# Substitutions in a minibinder against a YbaB/EbfC family protein

How does a small protein grip a helical surface where greasy side chains lie among charged ones? It has to cover the nonpolar patches closely without stranding a charge or polar group away from water. That is the problem posed by this target, a YbaB/EbfC DNA-binding family protein from Pseudonocardiaceae.

Target sequence: MTDPLANVQRLVDDWERDAEEKAARYESMRQEVERISITASAANGAVSVTVGPNGIPNAVSMTDGVSRLRPEQIAAAVMEAMGKAQAGYPAELARIVGGTVGPTPSGQHIVAVAERNFPQPEPDDRPAAPPRRRPGDDGDFTDDSFLR

Starting binder, 93 residues in four helices: SDDEEEEMIESFVDVVRLFLGGDNDDEMDLLNSVLLDIMRKASKKEKKAMRKGKREVEELLDEVIQNQPFGLVRELMQLILRVLKYMIKVGKQ

This is the structural model for those sequences.
């Protein structure tokens, strides 16, 4: 017969012993997340937006192609490019989490938060935009499926 | 109240499972029952300290998950461990 308090003490001691190794895997994850850089474009490449950690935009670039756009079209292109770049963030985070901390409950929770913050429009059963199979409706990047 | 203490301990144990304990339901059930017993027998001052520690854990958890790209996980684990050690110390008195 064992003392329940003594058993909990042993659990906590074991967790403390393992905590440094777990923290090291999370530090590796943090370092890779810090290097995230996702760029997307709109207006036929005339406007590009880059996002970094947490999907925060950190660069906007434009080509001479913007000279053919009205100011409101340029603004819309920035928002479109930013949304596209942000939509790629959860997938990039999921790859990093899987490669560092693996399929742990905390890793899955972290990715789920990013998916809530940057929901991807899922293509439906019809043609959908990339990364979907074919341009449908018929934008070249919108194709079949709404769900992934 | 006793229901509030039960909910407090259950939510704290959920955080322990997430970052320290993992998939062992028997260990989490044992932890929950022991910590709840400790809290129910604790003095008013000790209960206040336990609630404060749990709030600090929840606040740091929010920073780790929602506001920070994971830079504070070591600190969160250490804070969880400190709260656990305090509760065990109270249980040994």
């Amino acid at each position: 017969m064992t003392d329940p308090l003594a058993n909990v003490q042993r659990l906590v001691d074991d967790w403390e012993r393992d905590a440094e190794e777990k923290a090291a895997r999370y530090e590796s994850m943090r370092q890779e997340v810090e290097r995230i850089s996702i760029t997307a474009s709109a207006a036929n490449g005339a406007v590009s937006v880059t996002v970094g950690p947490n999907g925060i935009p950190n660069a906007v670039s434009m080509t001479d192609g913007v000279s053919r756009l009205r100011p409101e079209q340029i603004a819309a292109a920035v928002m479109e490019a930013m949304g596209k770049a942000q939509a790629g963030y959860p997938a990039e985070l999921a790859r990093i989490v899987g490669g560092t901390v693996g399929p742990t409950p905390s890793g899955q929770h972290i990715v789920a938060v990013a998916e809530r913050n940057f929901p991807q429009p899922e293509p439906d059963d019809r043609p959908a935009a990339p990364p979907r199979r074919r341009p449908g409706d018929d934008g070249d990047f919108t194709d079949d499926s709404f769900l992934r | 109240s006793d229901d509030e203490e039960e909910e407090m301990i259950e939510s704290f144990v959920d955080v322990v499972r997430l970052f320290l304990g993992g998939d062992n339901d028997d260990e989490m059930d044992l932890l929950n029952s022991v910590l709840l017993d400790i809290m129910r027998k604790a003095s008013k001052k000790e209960k206040k300290a336990m609630r404060k520690g749990k709030r600090e854990v929840e606040e740091l958890l929010d920073e780790v998950i929602q506001n920070q790209p994971f830079g504070l996980v070591r600190e969160l684990m250490q804070l969880i461990l400190r709260v656990l050690k305090y509760m065990i110390k109270v249980g040994k008195q």

Structures and outcomes here are computed rather than measured, so every effect on binding is a prediction. Each trial makes substitutions in the best design so far and is compared with that design.

## Trial 1: F19R + L20N + Q66N

In binder helix 1, F19 rests on target S106, while L20 lies against target W15 and hydrogen-bonds through its backbone to target K22. In helix 3, Q66 grazes target V113. The variant is a far poorer predicted binder and is dropped. It yields no reliable bound arrangement to inspect. Making two neighboring hydrophobic residues polar is a plausible cause, but the three effects cannot be separated.

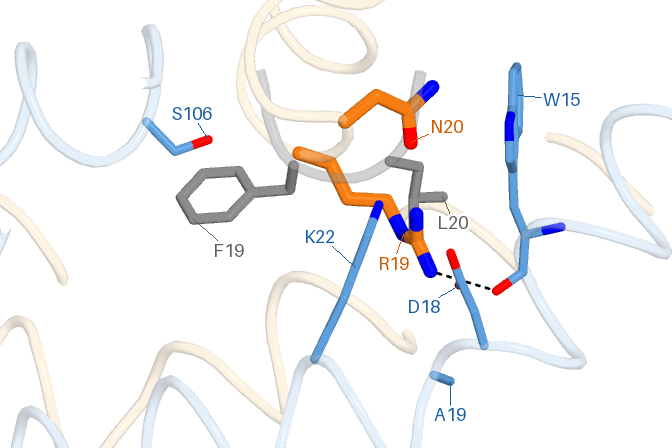
F19R and L20N near target W15, K22 and S106, with old side chains gray, new ones orange and target residues blue. The close-ups each come from a single predicted structure, whose polar contacts are dashed; the text follows the consensus of the predictions, so the two can differ.

## Trial 2: L20F + R55K + L61A

L20 is the helix 1 contact with target W15; R55 and L61, in helix 3, have no lasting target contact. This combination comes out ahead in the prediction, and all three substitutions are carried forward. F20 still lies on W15, though the backbone bond to K22 disappears. Elsewhere, binder N67 gains a backbone hydrogen bond to target N54, Q68 bonds to the backbone of target I110, and F70 reaches target R30. An aromatic ring may suit the tryptophan, but the credit belongs to the set.

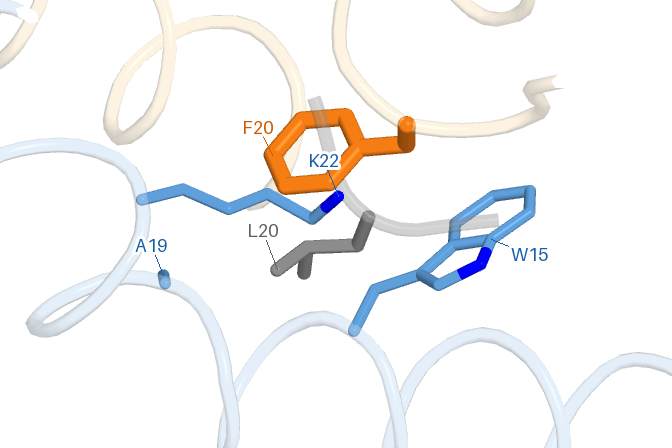
L20F beside target W15, A19 and K22.

## Trial 3: R17N

R17, in helix 1, only brushes target P105. With asparagine there, the design comes out level in the prediction, and R17 stays. N17 brushes the same proline, suggesting that arginine's length and charge add little here.

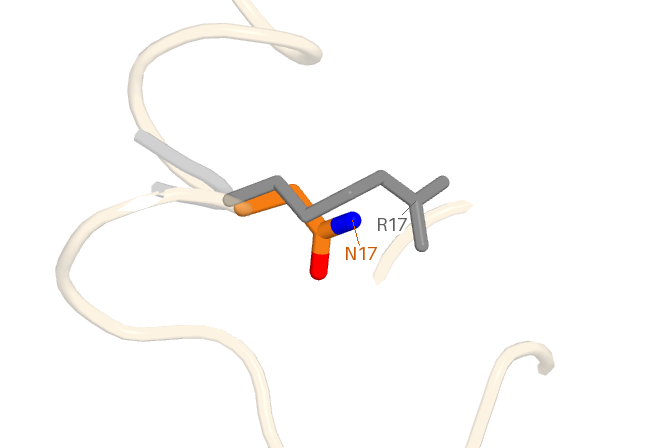
R17N, with no target residue close enough to be drawn.

## Trial 4: L30I + V34A + V73G

In helix 2, L30 contacts target P4 and V8, and V34 contacts those and target L5. In helix 4, V73 sits on target Y26. The result is a poorer predicted binder and is set aside. All three new residues make only glancing contact, and the N67 and Q68 hydrogen bonds vanish. Thinner packing is a likely cause, and glycine may also destabilize helix 4.

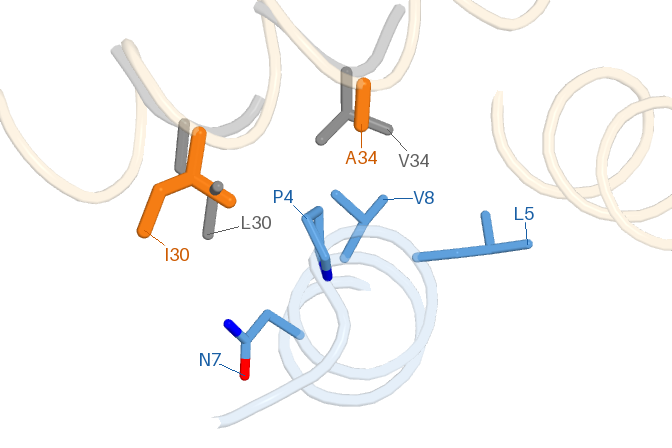
V34A and L30I facing target P4, L5, N7 and V8.

## Trial 5: L18I + I38L + Q68K

L18, in helix 1, lies against target P105 and S106 and makes backbone hydrogen bonds with S106. I38, in helix 2, skims target L5, and Q68, in a loop, bonds to the target I110 backbone. The variant falls behind in the prediction and is discarded. L38 now packs against L5, but I18 keeps only its packing on S106, and K68 finds no stable partner. The lost hydrogen bonds may outweigh the added contact.

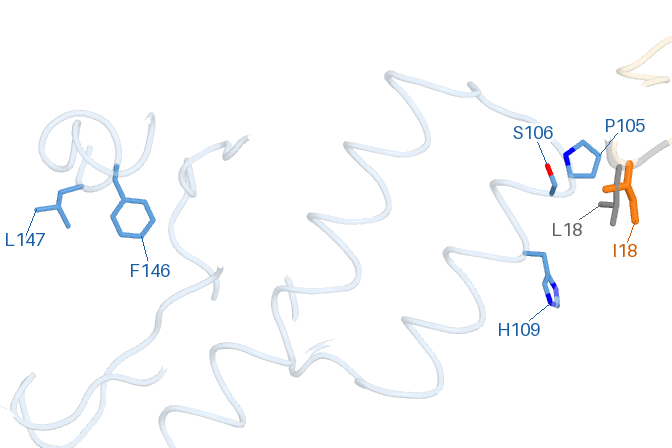
L18I near target P105, S106 and H109.

## Trial 6: R74L

R74, in helix 4, forms a salt bridge with target E20 and rests on target A23. Leucine makes a poorer predicted binder, so arginine remains. L74 still covers A23 but cannot pair with the glutamate, which probably explains the cost. Binder Q68 also loses its hydrogen bond.

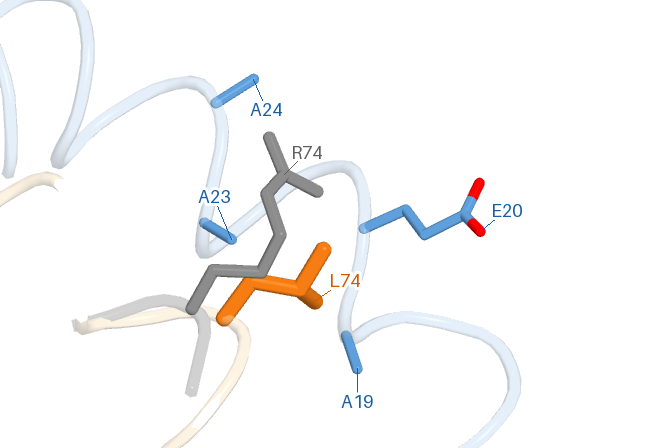
R74L opposite target E20 and A23.

## Trial 7: I65Q

I65, in helix 3, is packed against target H109 and I110. The glutamine version comes out behind in the prediction and is not kept. Q65 hardly reaches H109, the N67 and Q68 hydrogen bonds go, and binder F70 leaves target V33. A polar amide seems a poor fit for this patch.

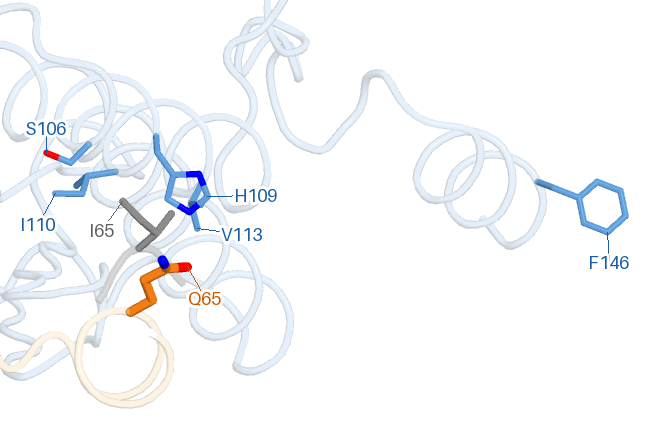
I65Q near target H109, I110 and V113.

## Trial 8: D62V

D62, in helix 3, has no persistent contact with the target. The valine variant is about as good a predicted binder, and D62 is retained. V62 does reach target L147, in a loop near the chain's end. That segment may be too mobile for the extra contact to matter much.

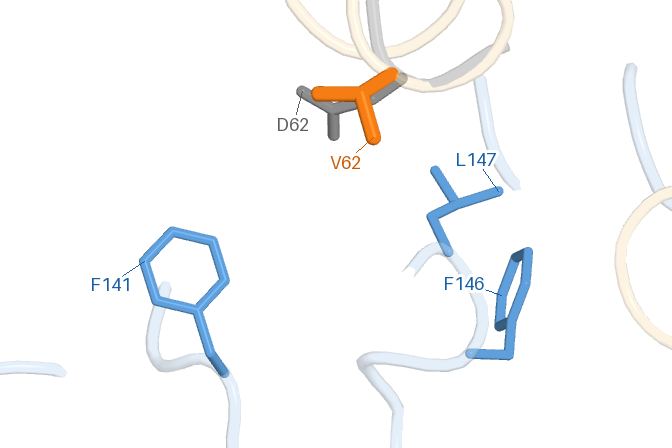
D62V near target F141, F146 and L147.

## Trial 9: V34A

V34 touches target P4, L5 and V8 from helix 2. Alanine leaves the design essentially level in the prediction, and valine stays. A34 contacts only V8, but binder L30 picks up target N7 and binder K92 picks up L5, perhaps compensating. The setback in trial 4 therefore probably needed L30I, V73G or the combination.

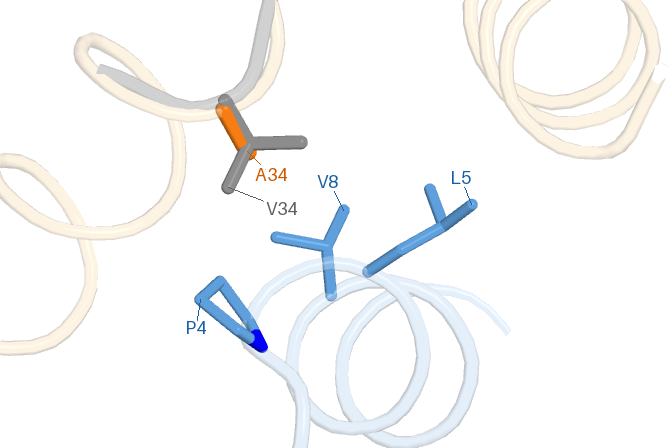
V34A facing target P4, L5 and V8.

## Trial 10: R74Y

Here tyrosine replaces the helix 4 arginine that pairs with target E20 and covers target A23. The design comes out behind in the prediction, and R74 is kept. Y74 lies against both residues but forms no salt bridge, and binder Q68 shifts its hydrogen bond from target I110 to target Y89. As with leucine, packing apparently cannot replace the charge pair.

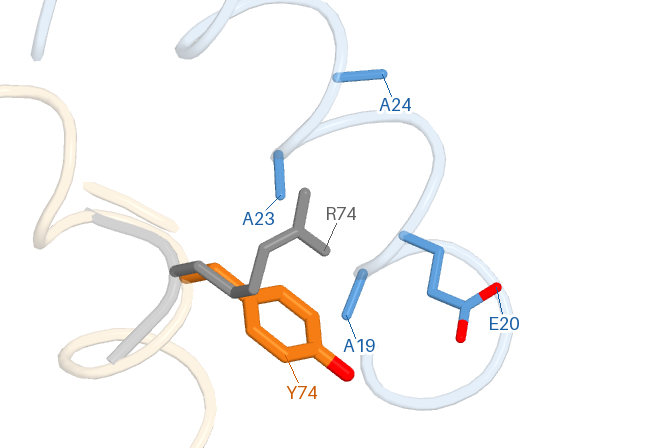
R74Y opposite target E20 and A23.

## Trial 11: I38L

I38 makes only light contact with target L5 from helix 2. Leucine gives neither a better nor a poorer predicted binder and is not adopted. L38 settles against L5, while binder I65 loses target I110 and the N67 hydrogen bond goes. Trial 5 lost those contacts too, so its decline more likely involves L18I or Q68K.

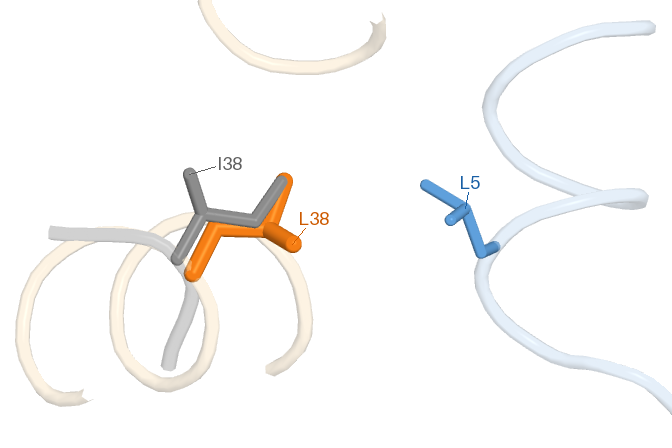
I38L beside target L5.

## Trial 12: R74K + M77Q + I88Q

All three positions lie along helix 4. R74 pairs with target E20, M77 covers target A19, K22 and A23, and I88 sits among target L5, V8, Q9 and V12. This design lands far behind in the prediction and is dropped. K74 makes no salt bridge despite its charge, Q77 keeps only A19, and Q88 loses L5 and V8. The helix's hydrophobic face is probably eroded, though no single substitution can be blamed.

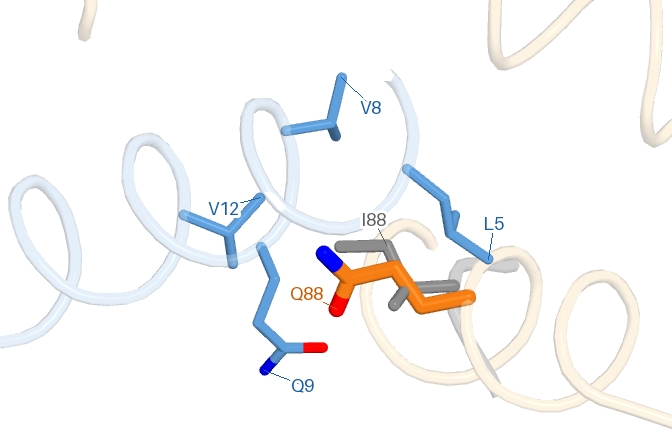
I88Q among target L5, V8, Q9 and V12.

## Trial 13: F70W

F70, in helix 4, nestles among target M29, R30, V33 and I110. Tryptophan yields a poorer predicted binder, so phenylalanine stays. W70 loses V33, binder I65 loses I110, and the N67 and Q68 hydrogen bonds break. The larger ring may fit badly and displace the neighboring loop.

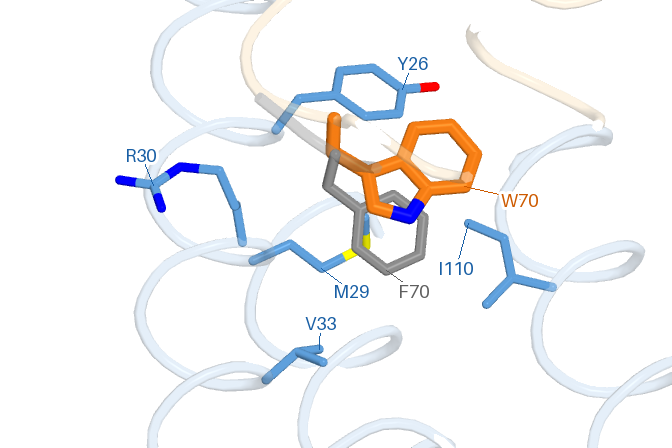
F70W among target Y26, M29, R30, V33 and I110.

## Trial 14: F20L + A61G + R82K

F20 lies on target W15, whereas A61 in helix 3 and R82 in helix 4 lack steady target contacts. The variant comes out behind in the prediction and is set aside. L20 keeps W15 and recovers its backbone bond to target K22, but the N67 and Q68 bonds gained in trial 2 are lost. This fits a preference for phenylalanine, although a glycine in helix 3 could also be responsible.

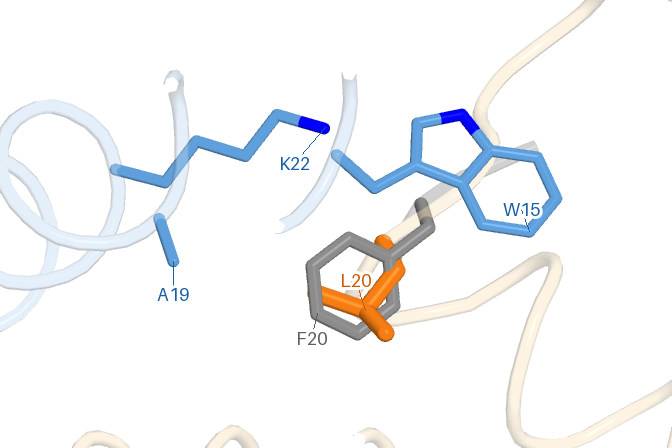
F20L beside target W15, A19 and K22.

## Trial 15: I65L

I65 contacts target H109 and I110 from helix 3. Leucine finishes about even in the prediction, and isoleucine is retained. L65 packs only against H109. Since glutamine was costly here, nonpolar bulk against H109 seems to matter more than exact branching or contact with I110.

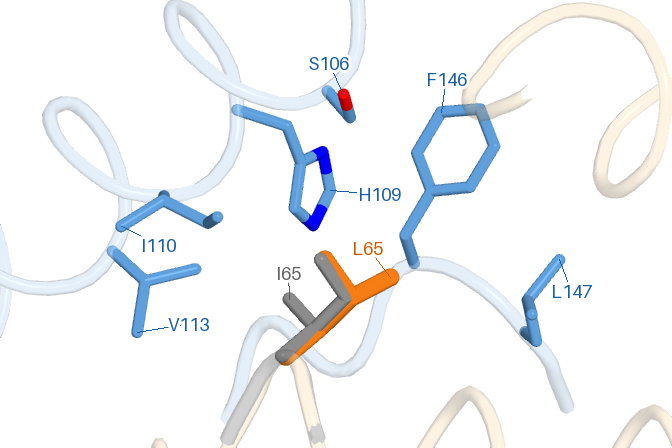
I65L near target H109, I110 and V113.

## Trial 16: Q66A + M77Q + L81I

Q66, in helix 3, rests on target V113. In helix 4, M77 covers target A19, K22 and A23, and L81 meets target W15 and E16. Together these substitutions give a far poorer predicted binder, which is discarded. A66 loses contact, Q77 only skims the surface, and I81 leaves W15. M77Q also appeared in the large drop of trial 12, making it a suspect, but it is not isolated in either case.

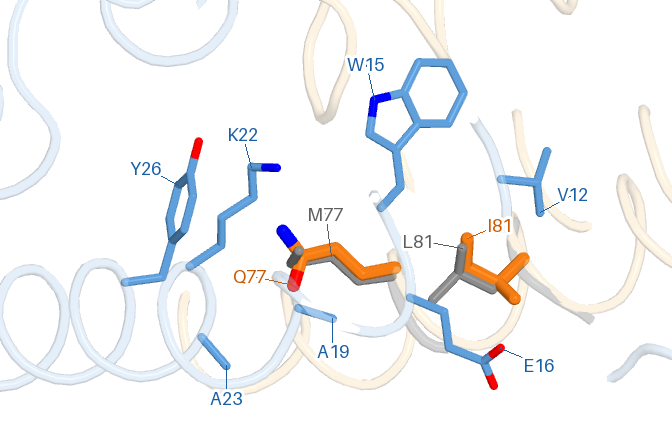
L81I and M77Q along target W15, E16, A19, K22 and A23.

## Trial 17: M77L

M77 lies over target A19, K22 and A23 from the middle of helix 4. Leucine comes out ahead in the prediction, and this variant becomes the best design so far. L77 keeps K22 and A23 but gives up A19, while binder F19 gains a backbone hydrogen bond to K22. Leucine is hydrophobic and less flexible than methionine, so it may sit more firmly on the alanine and the lysine's hydrocarbon stem.

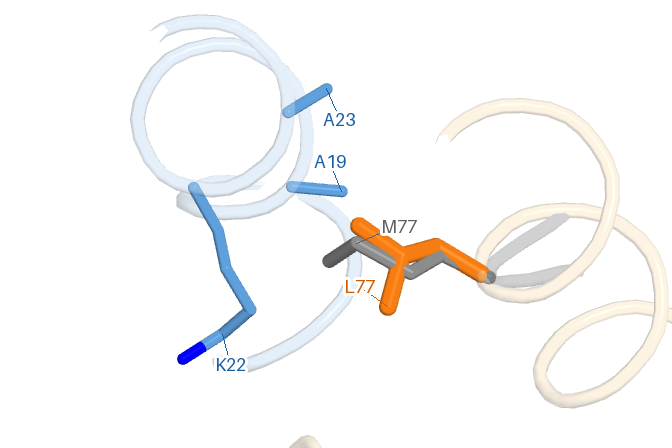
M77L against target A19, K22 and A23.

## Trial 18: E58M

E58, in helix 3, grazes target L147. The methionine variant is a poorer predicted binder, and E58 stays. M58 makes no lasting contact. Farther off, binder Q66 loses a hydrogen bond to target R116, I65 loses target I110, and Q68 trades the I110 backbone for target N54 and Y89. The local contacts do not explain this rearrangement.

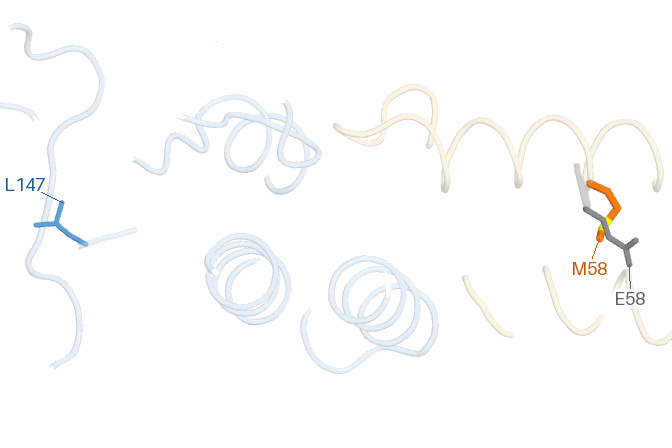
E58M near target L147.

## The best design

The overall best is the trial 17 design, carrying L20F + R55K + L61A + M77L. It is a far better predicted binder than the start, with a confidently modeled interface.

Final sequence: SDDEEEEMIESFVDVVRLFFGGDNDDEMDLLNSVLLDIMRKASKKEKKAMRKGKKEVEELADEVIQNQPFGLVRELLQLILRVLKYMIKVGKQ

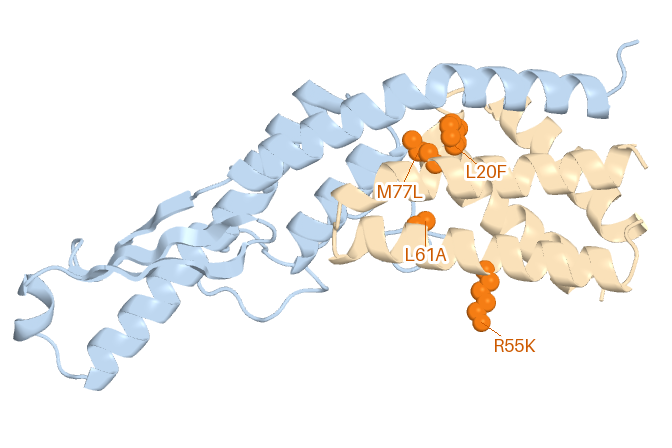
The whole final complex, with the target pale blue, the binder pale orange and side chains that differ from the start as orange spheres.

## What this target wants

The predictions favor a hydrophobic face laid along the target's first helix. Binder V16, F20, M28, L31, L81 and L84 surround target W15, while L30 and I88 cover the patch around target V8. Leucine is preferred to methionine at binder position 77, the only gain traced to a single substitution.

Around target H109 and I110, they favor isoleucine or leucine at binder position 65 and phenylalanine over tryptophan at 70. Nearby, binder L18 and F19 meet target S106.

The favored polar contacts are specific: binder R74 pairs with target E20, and binder Q68 bonds to the target I110 backbone. That hydrogen bond disappears in every poorer variant with a reliable model, though it may reflect a good fit rather than cause one.

Binder positions 17, 34, 38 and 62 tolerate the single substitutions tried, without predicted benefit. The predictions argue against polar residues on the hydrophobic face, an uncharged residue at 74, extra bulk at 70, methionine at 58 and, less certainly, glycine within the helices.